# Design review: a minibinder against a Pseudomonas sensor kinase

The starting design was a helical minibinder of 85 residues, modelled against a sensor histidine kinase/response regulator from Pseudomonas syringae group genomosp. 2. The target sequence may represent a single domain.

Target: MVPKKALGESLLKGVRVCLVEDDQNVLMATAALLERWGCEVQTARSAEGLTTHCDIIVADYDLGTVANGLDCIESIRAVRGWDVPALIVTGREVEVVLESMQGAEVSVLSKPLRPSELRLNLLSIRERRMSTP

Starting design: SNVRVLSPEEAEDMIEGFTDIGETFVAKGLISEKSLKAATAFLRDWIKKNGGVVDKKMFEQMKKKFPDLAEFIDPNYAFNMPKPQ

Predicted complex (target, then binder):
């Protein structure tokens, strides 16, 4: 068993995350959590200022702008030319978000979001990528 | 809502998350390790004494006791708060 401290520092080390969240305090806290787990985090508060060189996208669905979190994911994927793994975090009914996605390959997580839930989803995504040729 | 009742598992997850976030801020020199440890102990004690109930009163007391952590102790920070309409 990997010790908890070593687990947080090694399991996600070097994973590049594009984090999109319009609330500055939530953005700072989420980025700090990801950094603790070893991620390299690039942040944006909206579709403006997005970076595209990331391994995983984490986006809040509602950003307080016309372009929402799904639009940000689609924009990144269009530039990268492939379906960069993505997580949507939402306070809305999950079914409403799933309908708006129209079959897009995105995982949806309900608020309130638990740190362990976020960590496990990121680990699952990374493990699947390592297993895919 | 302004009130959450945490299961024991949810409470440990919240405490671990709070500590992990705080350790990032310690590493950046934004808060002290001593302050983080004291605030974590307060959070753990509060949850134990209040049967897992977390509310606005808890956040207010934490900010009062640990003013150097105030930016870090925002109810809207928590992954757990839905956005306002």
């Amino acid at each position: 068993m990997v010790p908890k401290k070593a687990l947080g520092e090694s399991l996600l080390k070097g994973v590049r995350v594009c984090l999109v969240e319009d609330d500055q305090n939530v953005l700072m806290a989420t980025a700090a959590l990801l950094e603790r787990w070893g991620c390299e985090v690039q942040t944006a508060r909206s579709a403006e200022g997005l970076t595209t060189h990331c391994d995983i996208i984490v986006a809040d669905y509602d950003l307080g702008t016309v372009a929402n979190g799904l639009d940000c994911i689609e924009s990144i994927r269009a530039v990268r030319g492939w379906d960069v793994p993505a997580l949507i975090v939402t306070g809305r009914e999950v079914e409403v978000v799933l309908e708006s996605m129209q079959g897009a390959e995105v995982s949806v997580l309900s608020k309130p979001l638990r740190p362990s839930e976020l960590r496990l989803n990121l680990l699952s995504i990374r493990e699947r990528r390592m297993s895919t040729p | 809502s302004n009130v959450r009742v945490l299961s024991p598992e949810e409470a440990e997850d919240m405490i671990e998350g709070f500590t992990d976030i705080g350790e990032t801020f310690v590493a950046k020199g934004l808060i002290s390790e001593k302050s983080l440890k004291a605030a974590t102990a307060f959070l753990r004690d509060w949850i134990k004494k209040n049967g897992g109930v977390v509310d606005k009163k808890m956040f207010e007391q934490m900010k009062k006791k640990f003013p150097d952590l105030a930016e870090f102790i925002d109810p809207n920070y928590a992954f757990n708060m839905p956005k306002p309409q």

All structures and effects on binding described here are computed estimates, and none was measured.

The binder's first helix supplied much of the interface. Its Ile21, Thr24 and Phe25 covered a nonpolar helical patch formed by target Met28, Ala29, Ala32 and Leu33. Around this patch, binder Asp20 and Lys28 made salt bridges with target Arg36 and Glu35, and binder Asp13 hydrogen-bonded to target Ser116. The binder's fourth helix reached target Asn25, Ala29, Pro112 and Leu113, while Lys83 in its tail met an acidic cluster of target Glu21, Asp22 and Asp60.

Each trial was made on the best design so far, called the reference, and compared with it.

Trial 1. With E16W and I21V, predicted binding was far weaker. Binder Glu16 had rested against target Lys4, and binder Ile21 against target Ala29 and Leu33. The variant could not be placed reliably, so it was unclear whether the added indole or the smaller hydrophobic side chain was responsible.

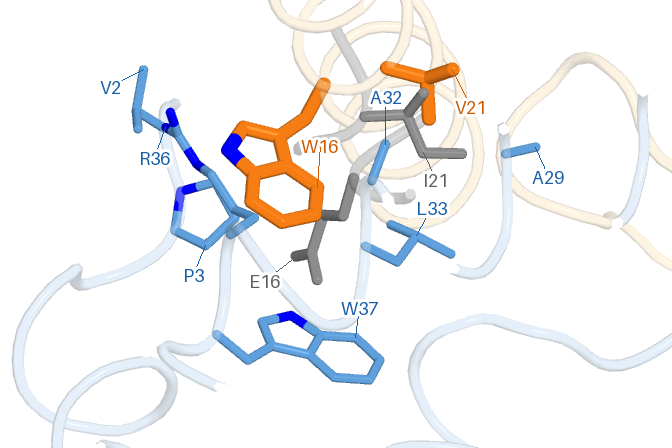
E16W and I21V near target Ala29, Leu33 and Trp37, with old side chains gray, new ones orange and target residues blue. Here and below, any dashes link polar atoms that lie close in one sampled model; the text follows the consensus of the predictions, so the two can differ.

Trial 2. S32K and E71F increased predicted affinity, and the variant became the reference. Binder position 32 made no stable target contact in either form. Binder Glu71 had only grazed target Asn25, whereas the phenylalanine lay against target Met28. Aromatic rings pair well with methionine, making this the likelier source of the gain, although neither mutation was tested alone.

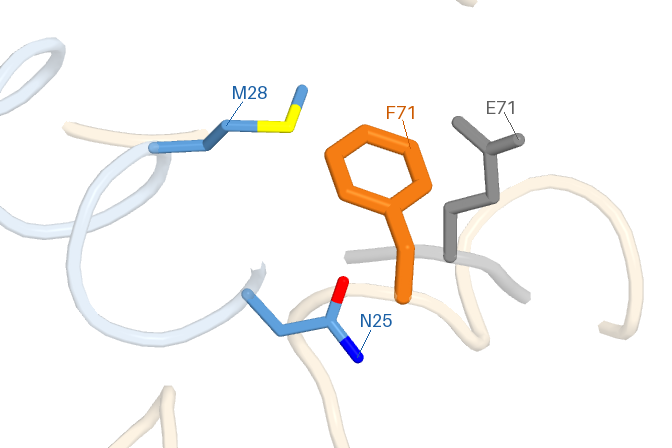
E71F beside target Asn25 and Met28.

Trial 3. G17W and Y77Q made the modelled interaction much weaker. Binder Gly17 had sat close to target Leu33 and Pro115, and binder Tyr77 had covered target Val26 and Ala29. No dependable pose emerged. Tryptophan may not have fitted where glycine did, and glutamine offered less nonpolar surface than the ring it replaced.

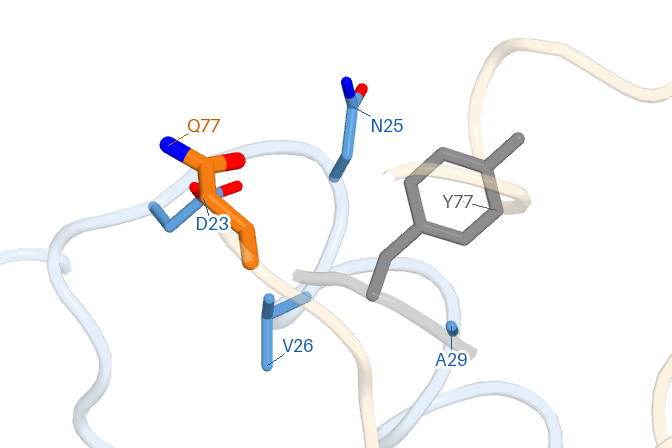
Y77Q overlaid on the reference pose, near target Val26 and Ala29.

Trial 4. After D13E and F71E, predicted affinity decreased sharply, and the binder's position became uncertain. Binder Asp13 had hydrogen-bonded to both the backbone and side chain of target Ser116, and glutamate lengthened its reach. F71E removed the ring lying on target Met28, a plausible cost given trial 2, though the two effects could not be separated.

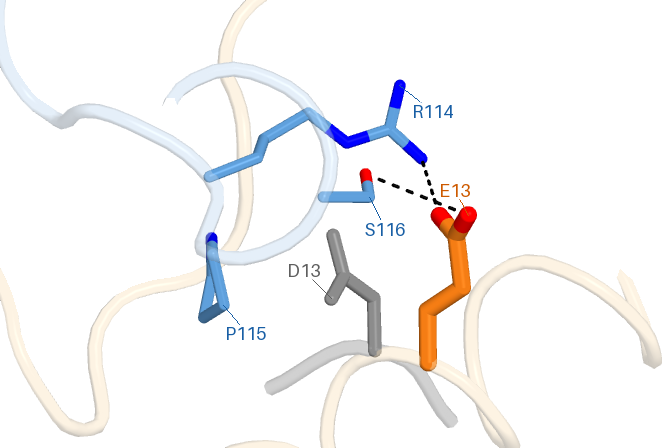
D13E beside target Arg114, Pro115 and Ser116.

Trial 5. N76D and K83H gave weaker predicted binding. Binder Lys83 had formed salt bridges with the target's acidic cluster and a hydrogen bond to its Asp62 backbone. Histidine, shorter and mostly neutral, merely brushed target Val26. Binder position 76 lost its faint contacts, and binder Arg4 left target Pro112. The lost charge pairing seemed the likeliest cause.

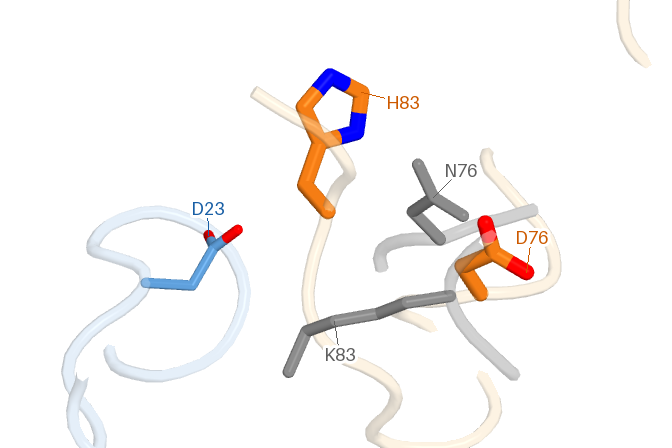
N76D and K83H with target Asp23, the old binder overlaid on the new pose.

Trial 6. D20E and F25N greatly decreased predicted affinity, leaving no trustworthy arrangement. Binder Asp20 had paired with target Lys5 and Arg36, and binder Phe25 had covered target Met28 and Ala32. Glutamate preserved the charge but altered its spacing, while a small polar asparagine was probably a poor substitute on a nonpolar patch.

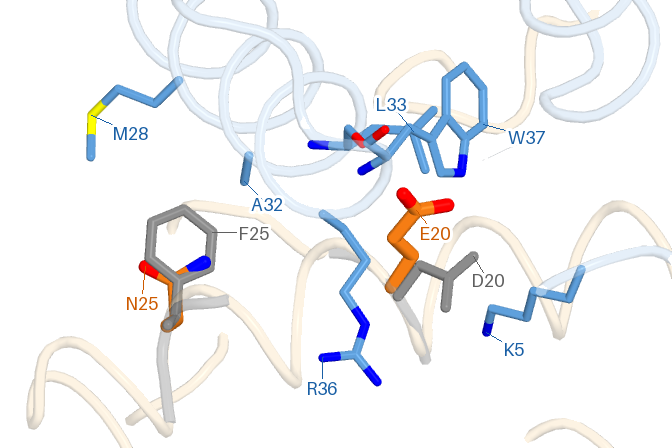
D20E and F25N overlaid on the reference pose, near target Lys5, Met28, Ala32 and Arg36.

Trial 7. With E23F and T24W, the modelled interaction got far weaker. Binder Glu23 had leaned on target Arg36, while binder Thr24 had pressed against target Ala32 and hydrogen-bonded to its backbone. The new contacts could not be established, but two large rings may have kept the helices from approaching closely.

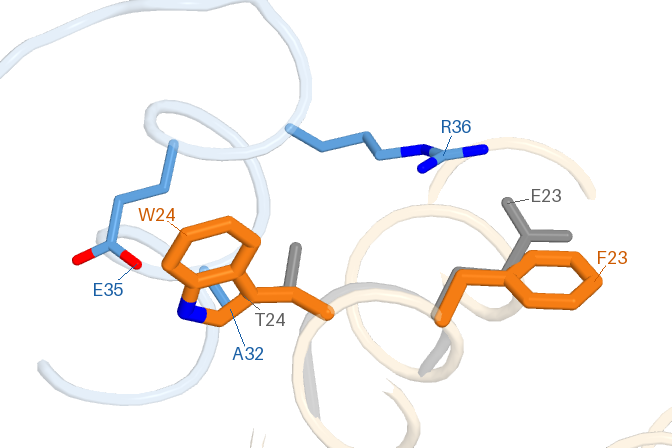
E23F and T24W overlaid on the reference pose, near target Ala32, Glu35 and Arg36.

Trial 8. T24Y and M81I left predicted binding much weaker, with no settled pose. Binder Met81 had only skimmed target Lys111 and Pro112, so suspicion fell more on position 24. Tyrosine retains a hydroxyl, but probably held it too far out to reproduce threonine's bond to target Ala32.

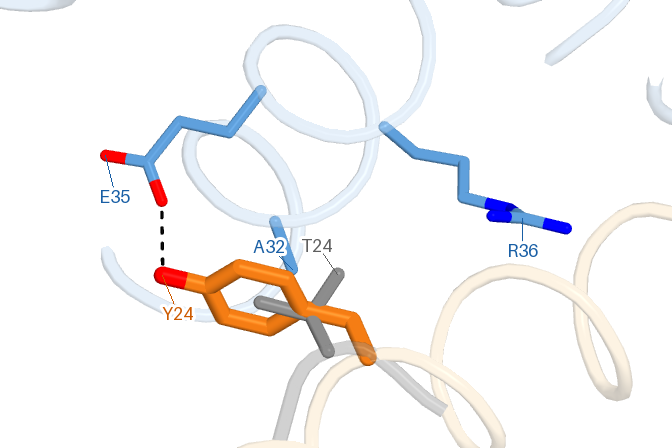
T24Y beside target Ala32, Glu35 and Arg36.

Trial 9. D20W and F71L caused a large decrease in predicted affinity. Tryptophan removed the binder charge that had paired with target Lys5 and Arg36, and leucine replaced the ring on target Met28. Losing the salt bridges looked the harsher change, but there was no reliable complex to confirm it.

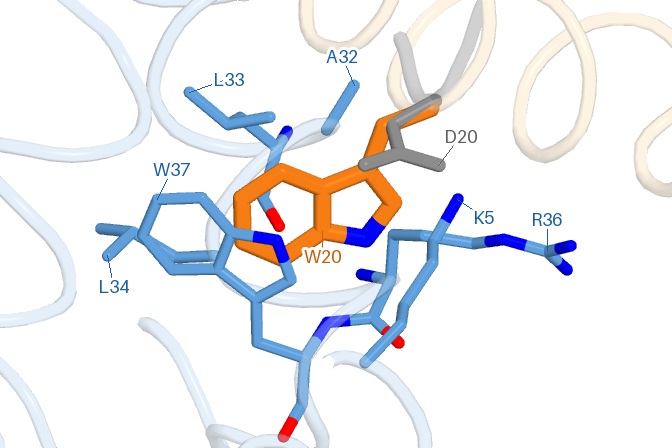
D20W overlaid on the reference pose, near target Lys5, Arg36 and Trp37.

Trial 10. Under D13S and E23Q, the modelled interaction became much weaker and its geometry doubtful. Each mutation removed a negative charge from the binder, one at target Ser116 and the other beside target Arg36. Serine may have been too short to keep aspartate's hydrogen bonds, and glutamine less attractive to the arginine.

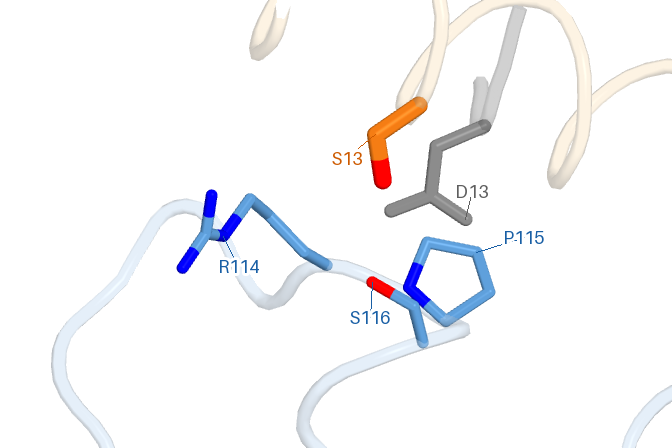
D13S beside target Arg114, Pro115 and Ser116.

Trial 11. F25L and F79V made predicted binding far weaker. Binder Phe25 had lain on target Met28 and Ala32, while binder Phe79 had only light contact with target Pro112 and Leu113 in this reference. Both replacements stayed hydrophobic, suggesting that size or ring shape mattered at one site or both, although no credible pose was obtained.

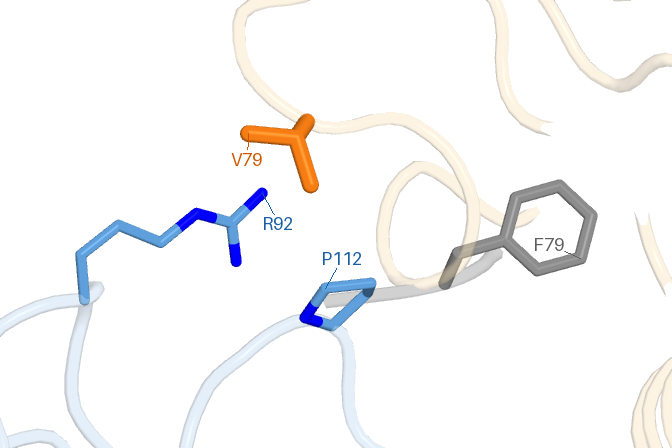
F79V overlaid on the reference pose, near target Arg92 and Pro112.

Trial 12. With D13Q and G17L, predicted affinity decreased steeply, and the binder had no well-defined placement. Glutamine removed the carboxylate facing target Ser116, and leucine added bulk near target Leu33 and Pro115. Crowding at binder position 17 would also fit trial 3, but each case included a second mutation.

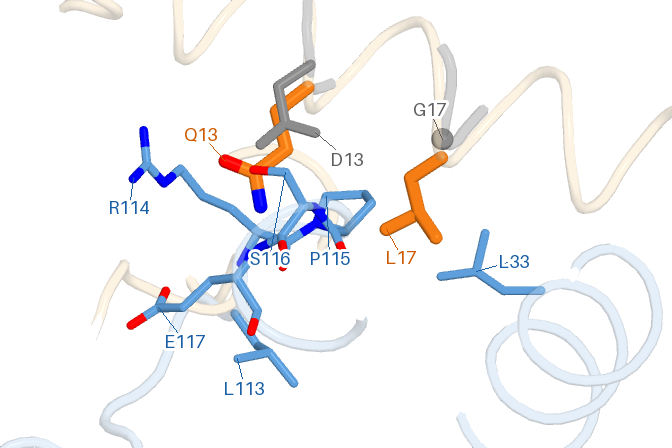
D13Q and G17L overlaid on the reference pose, near target Leu33, Pro115 and Ser116.

Trial 13. T24I and K28Y greatly weakened the modelled interaction, leaving the pose unresolved. Isoleucine kept threonine's branching but lacked the hydroxyl that had bonded to target Ala32. Tyrosine could not replace binder Lys28's salt bridge with target Glu35. Either polar loss might have mattered.

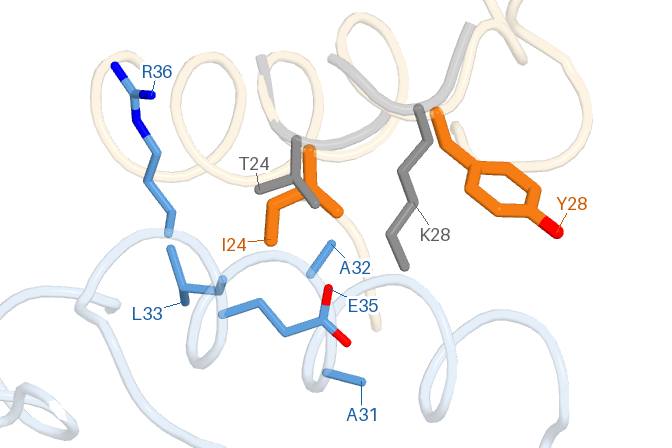
T24I and K28Y overlaid on the reference pose, near target Ala32 and Glu35.

Trial 14. P75I and N80F made predicted binding far stronger, and this variant became the reference. Binder Pro75 had made no lasting contact, whereas isoleucine nestled against target Asn25, Met28 and Ala29. Binder Asn80 had skimmed the target's Lys111 to Leu113 loop, whereas phenylalanine rested on target Pro115. Binder Ile21, Ala78 and Phe79 also gained contacts with target Ala32, Asn25 and Ala29, respectively, while binder Lys83 lost its salt bridges. Broader nonpolar burial apparently outweighed that loss, and removing proline may have helped the fourth helix settle. The gain belonged to the pair.

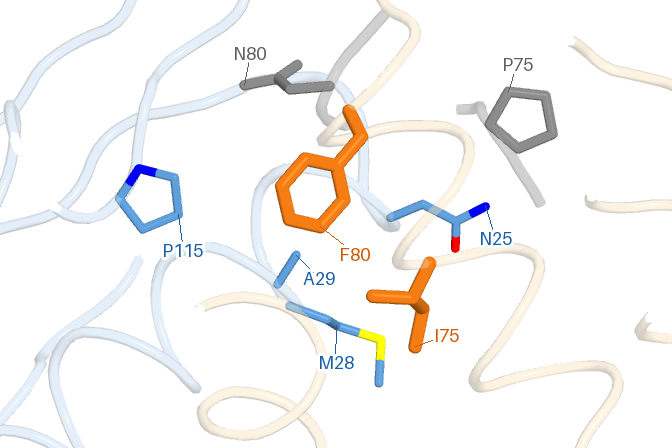
P75I and N80F near target Asn25, Met28, Ala29 and Pro115, the old binder overlaid on the new pose.

Trial 15. E10G and K57E left predicted affinity essentially unchanged, and the reference was kept. Glycine gave up binder Glu10's packing and salt bridge with target Arg114, while binder position 57 had no stable target contact before or after. That salt bridge appeared to contribute little, as is common for ion pairs exposed to water.

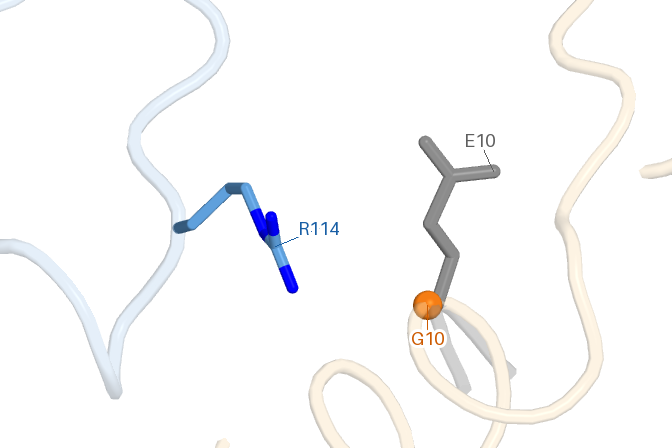
E10G beside target Arg114.

Trial 16. With E10D and F80Y, the modelled interaction held about level, and neither was carried forward. Binder Asp10 still paired with target Arg114, and binder Tyr80 still lay on target Pro115. Both aromatic rings presumably offered the proline a similar flat face.

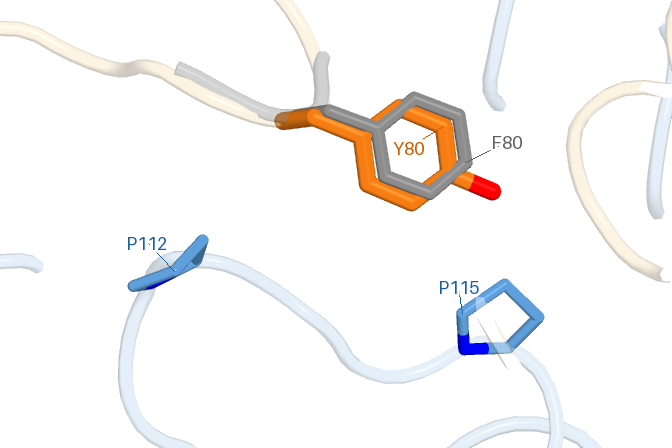
F80Y beside target Pro112 and Pro115.

Trial 17. E10Q and P82H made no appreciable difference to predicted binding, so the reference stood. Binder Gln10 lost the salt bridge and only brushed target Arg114. Binder Pro82 had sat against target Lys111 and Pro112, whereas histidine made glancing contact with these and target Gly91. Both binder positions seemed tolerant.

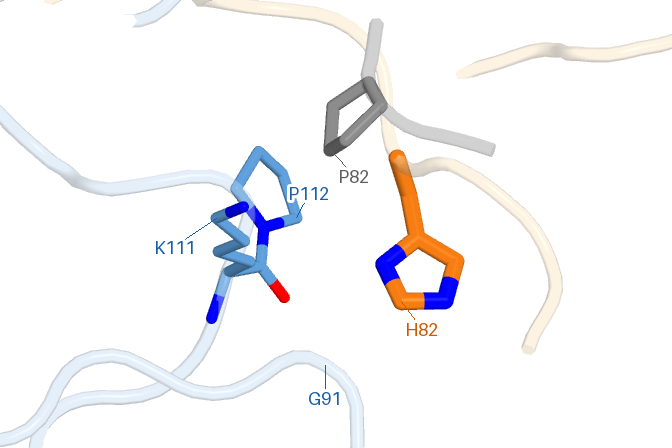
P82H beside target Gly91, Lys111 and Pro112.

Trial 18. After I21V and Q85K, predicted affinity was about the same, and neither was retained. Binder Val21 kept contact with target Ala32 and Leu33 but lost Ala29. Binder Gln85 had rested on target Gly91, whereas lysine formed salt bridges with the acidic cluster and bonded to the target's Asp62 backbone. The cost of burying charges, nearby target Lys111 or the smaller valine may have offset any benefit. Valine's tolerance here cast some suspicion on E16W in trial 1, although the background differed.

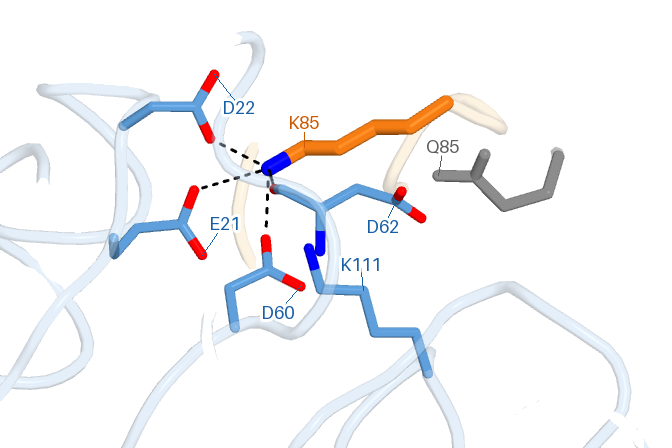
Q85K near target Glu21, Asp22, Asp60, Asp62 and Lys111, the old binder overlaid on the new pose.

Trial 19. D13E and E16Q left the modelled interaction much as it was, and the reference remained. Binder Glu13 kept the hydrogen bonds to target Ser116 and added a salt bridge with target Arg114, but binder Phe80 lost its packing against target Pro115. Binder position 16 made no stable contact either way. The tolerance of D13E pointed toward F71E as the problem in trial 4, though the later interface may simply have been more forgiving.

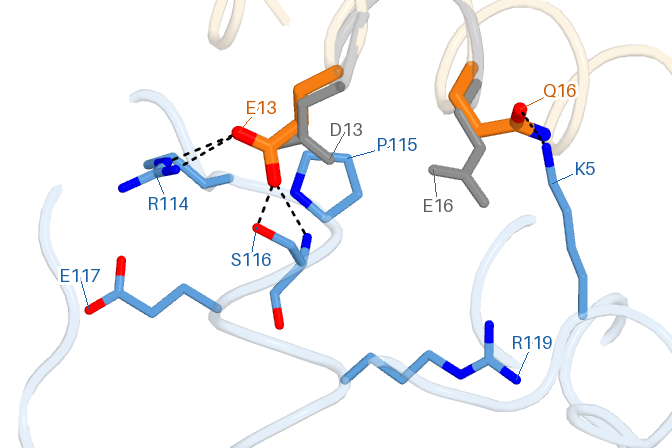
D13E and E16Q near target Lys5, Arg114, Pro115 and Ser116.

The best design came from trial 14 and carried S32K, E71F, P75I and N80F. Its predicted binding was far stronger than that of the starting design, and its interface was modelled with confidence.

Final design: SNVRVLSPEEAEDMIEGFTDIGETFVAKGLIKEKSLKAATAFLRDWIKKNGGVVDKKMFEQMKKKFPDLAFFIDINYAFFMPKPQ

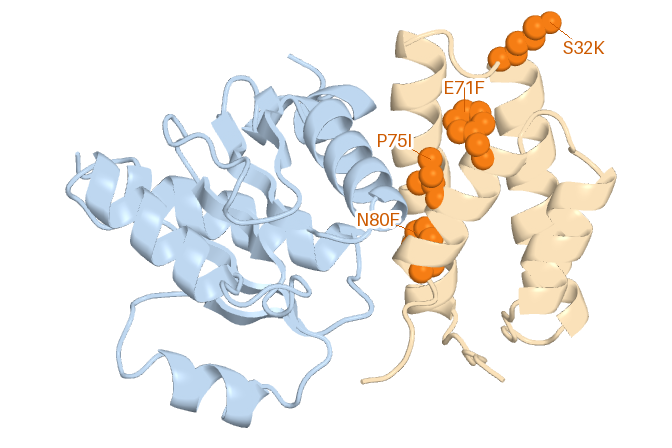
The final complex, with the target pale blue, the binder pale orange and side chains that differ from the start as orange spheres.

The predictions favored broad nonpolar coverage of the target's Met28 to Leu33 helical face and neighbouring Pro115. Binder positions 21 and 75 supplied branched aliphatic side chains, and 25, 79 and 80 supplied aromatic rings, with tyrosine also accepted at 80. Binder Phe79 ultimately spanned target Ala29, Thr30, Leu33, Leu113 and Pro115. Binder Phe71 accompanied the earlier gain but was not among the final design's main contacts.

Around that core, the predictions favored an acid at binder position 13 for target Ser116, aspartate at 20 for target Arg36, threonine at 24 for the target's Ala32 backbone, and lysine at 28 for target Glu35. Salt bridges from binder position 10 or the tail appeared optional once the core was filled. Because mutations came in pairs, the cautions are inferences: avoid bulk at binder positions 17 and 24, smaller replacements for the rings at 25, 77 and 79, and loss of the acids at 13 and 20.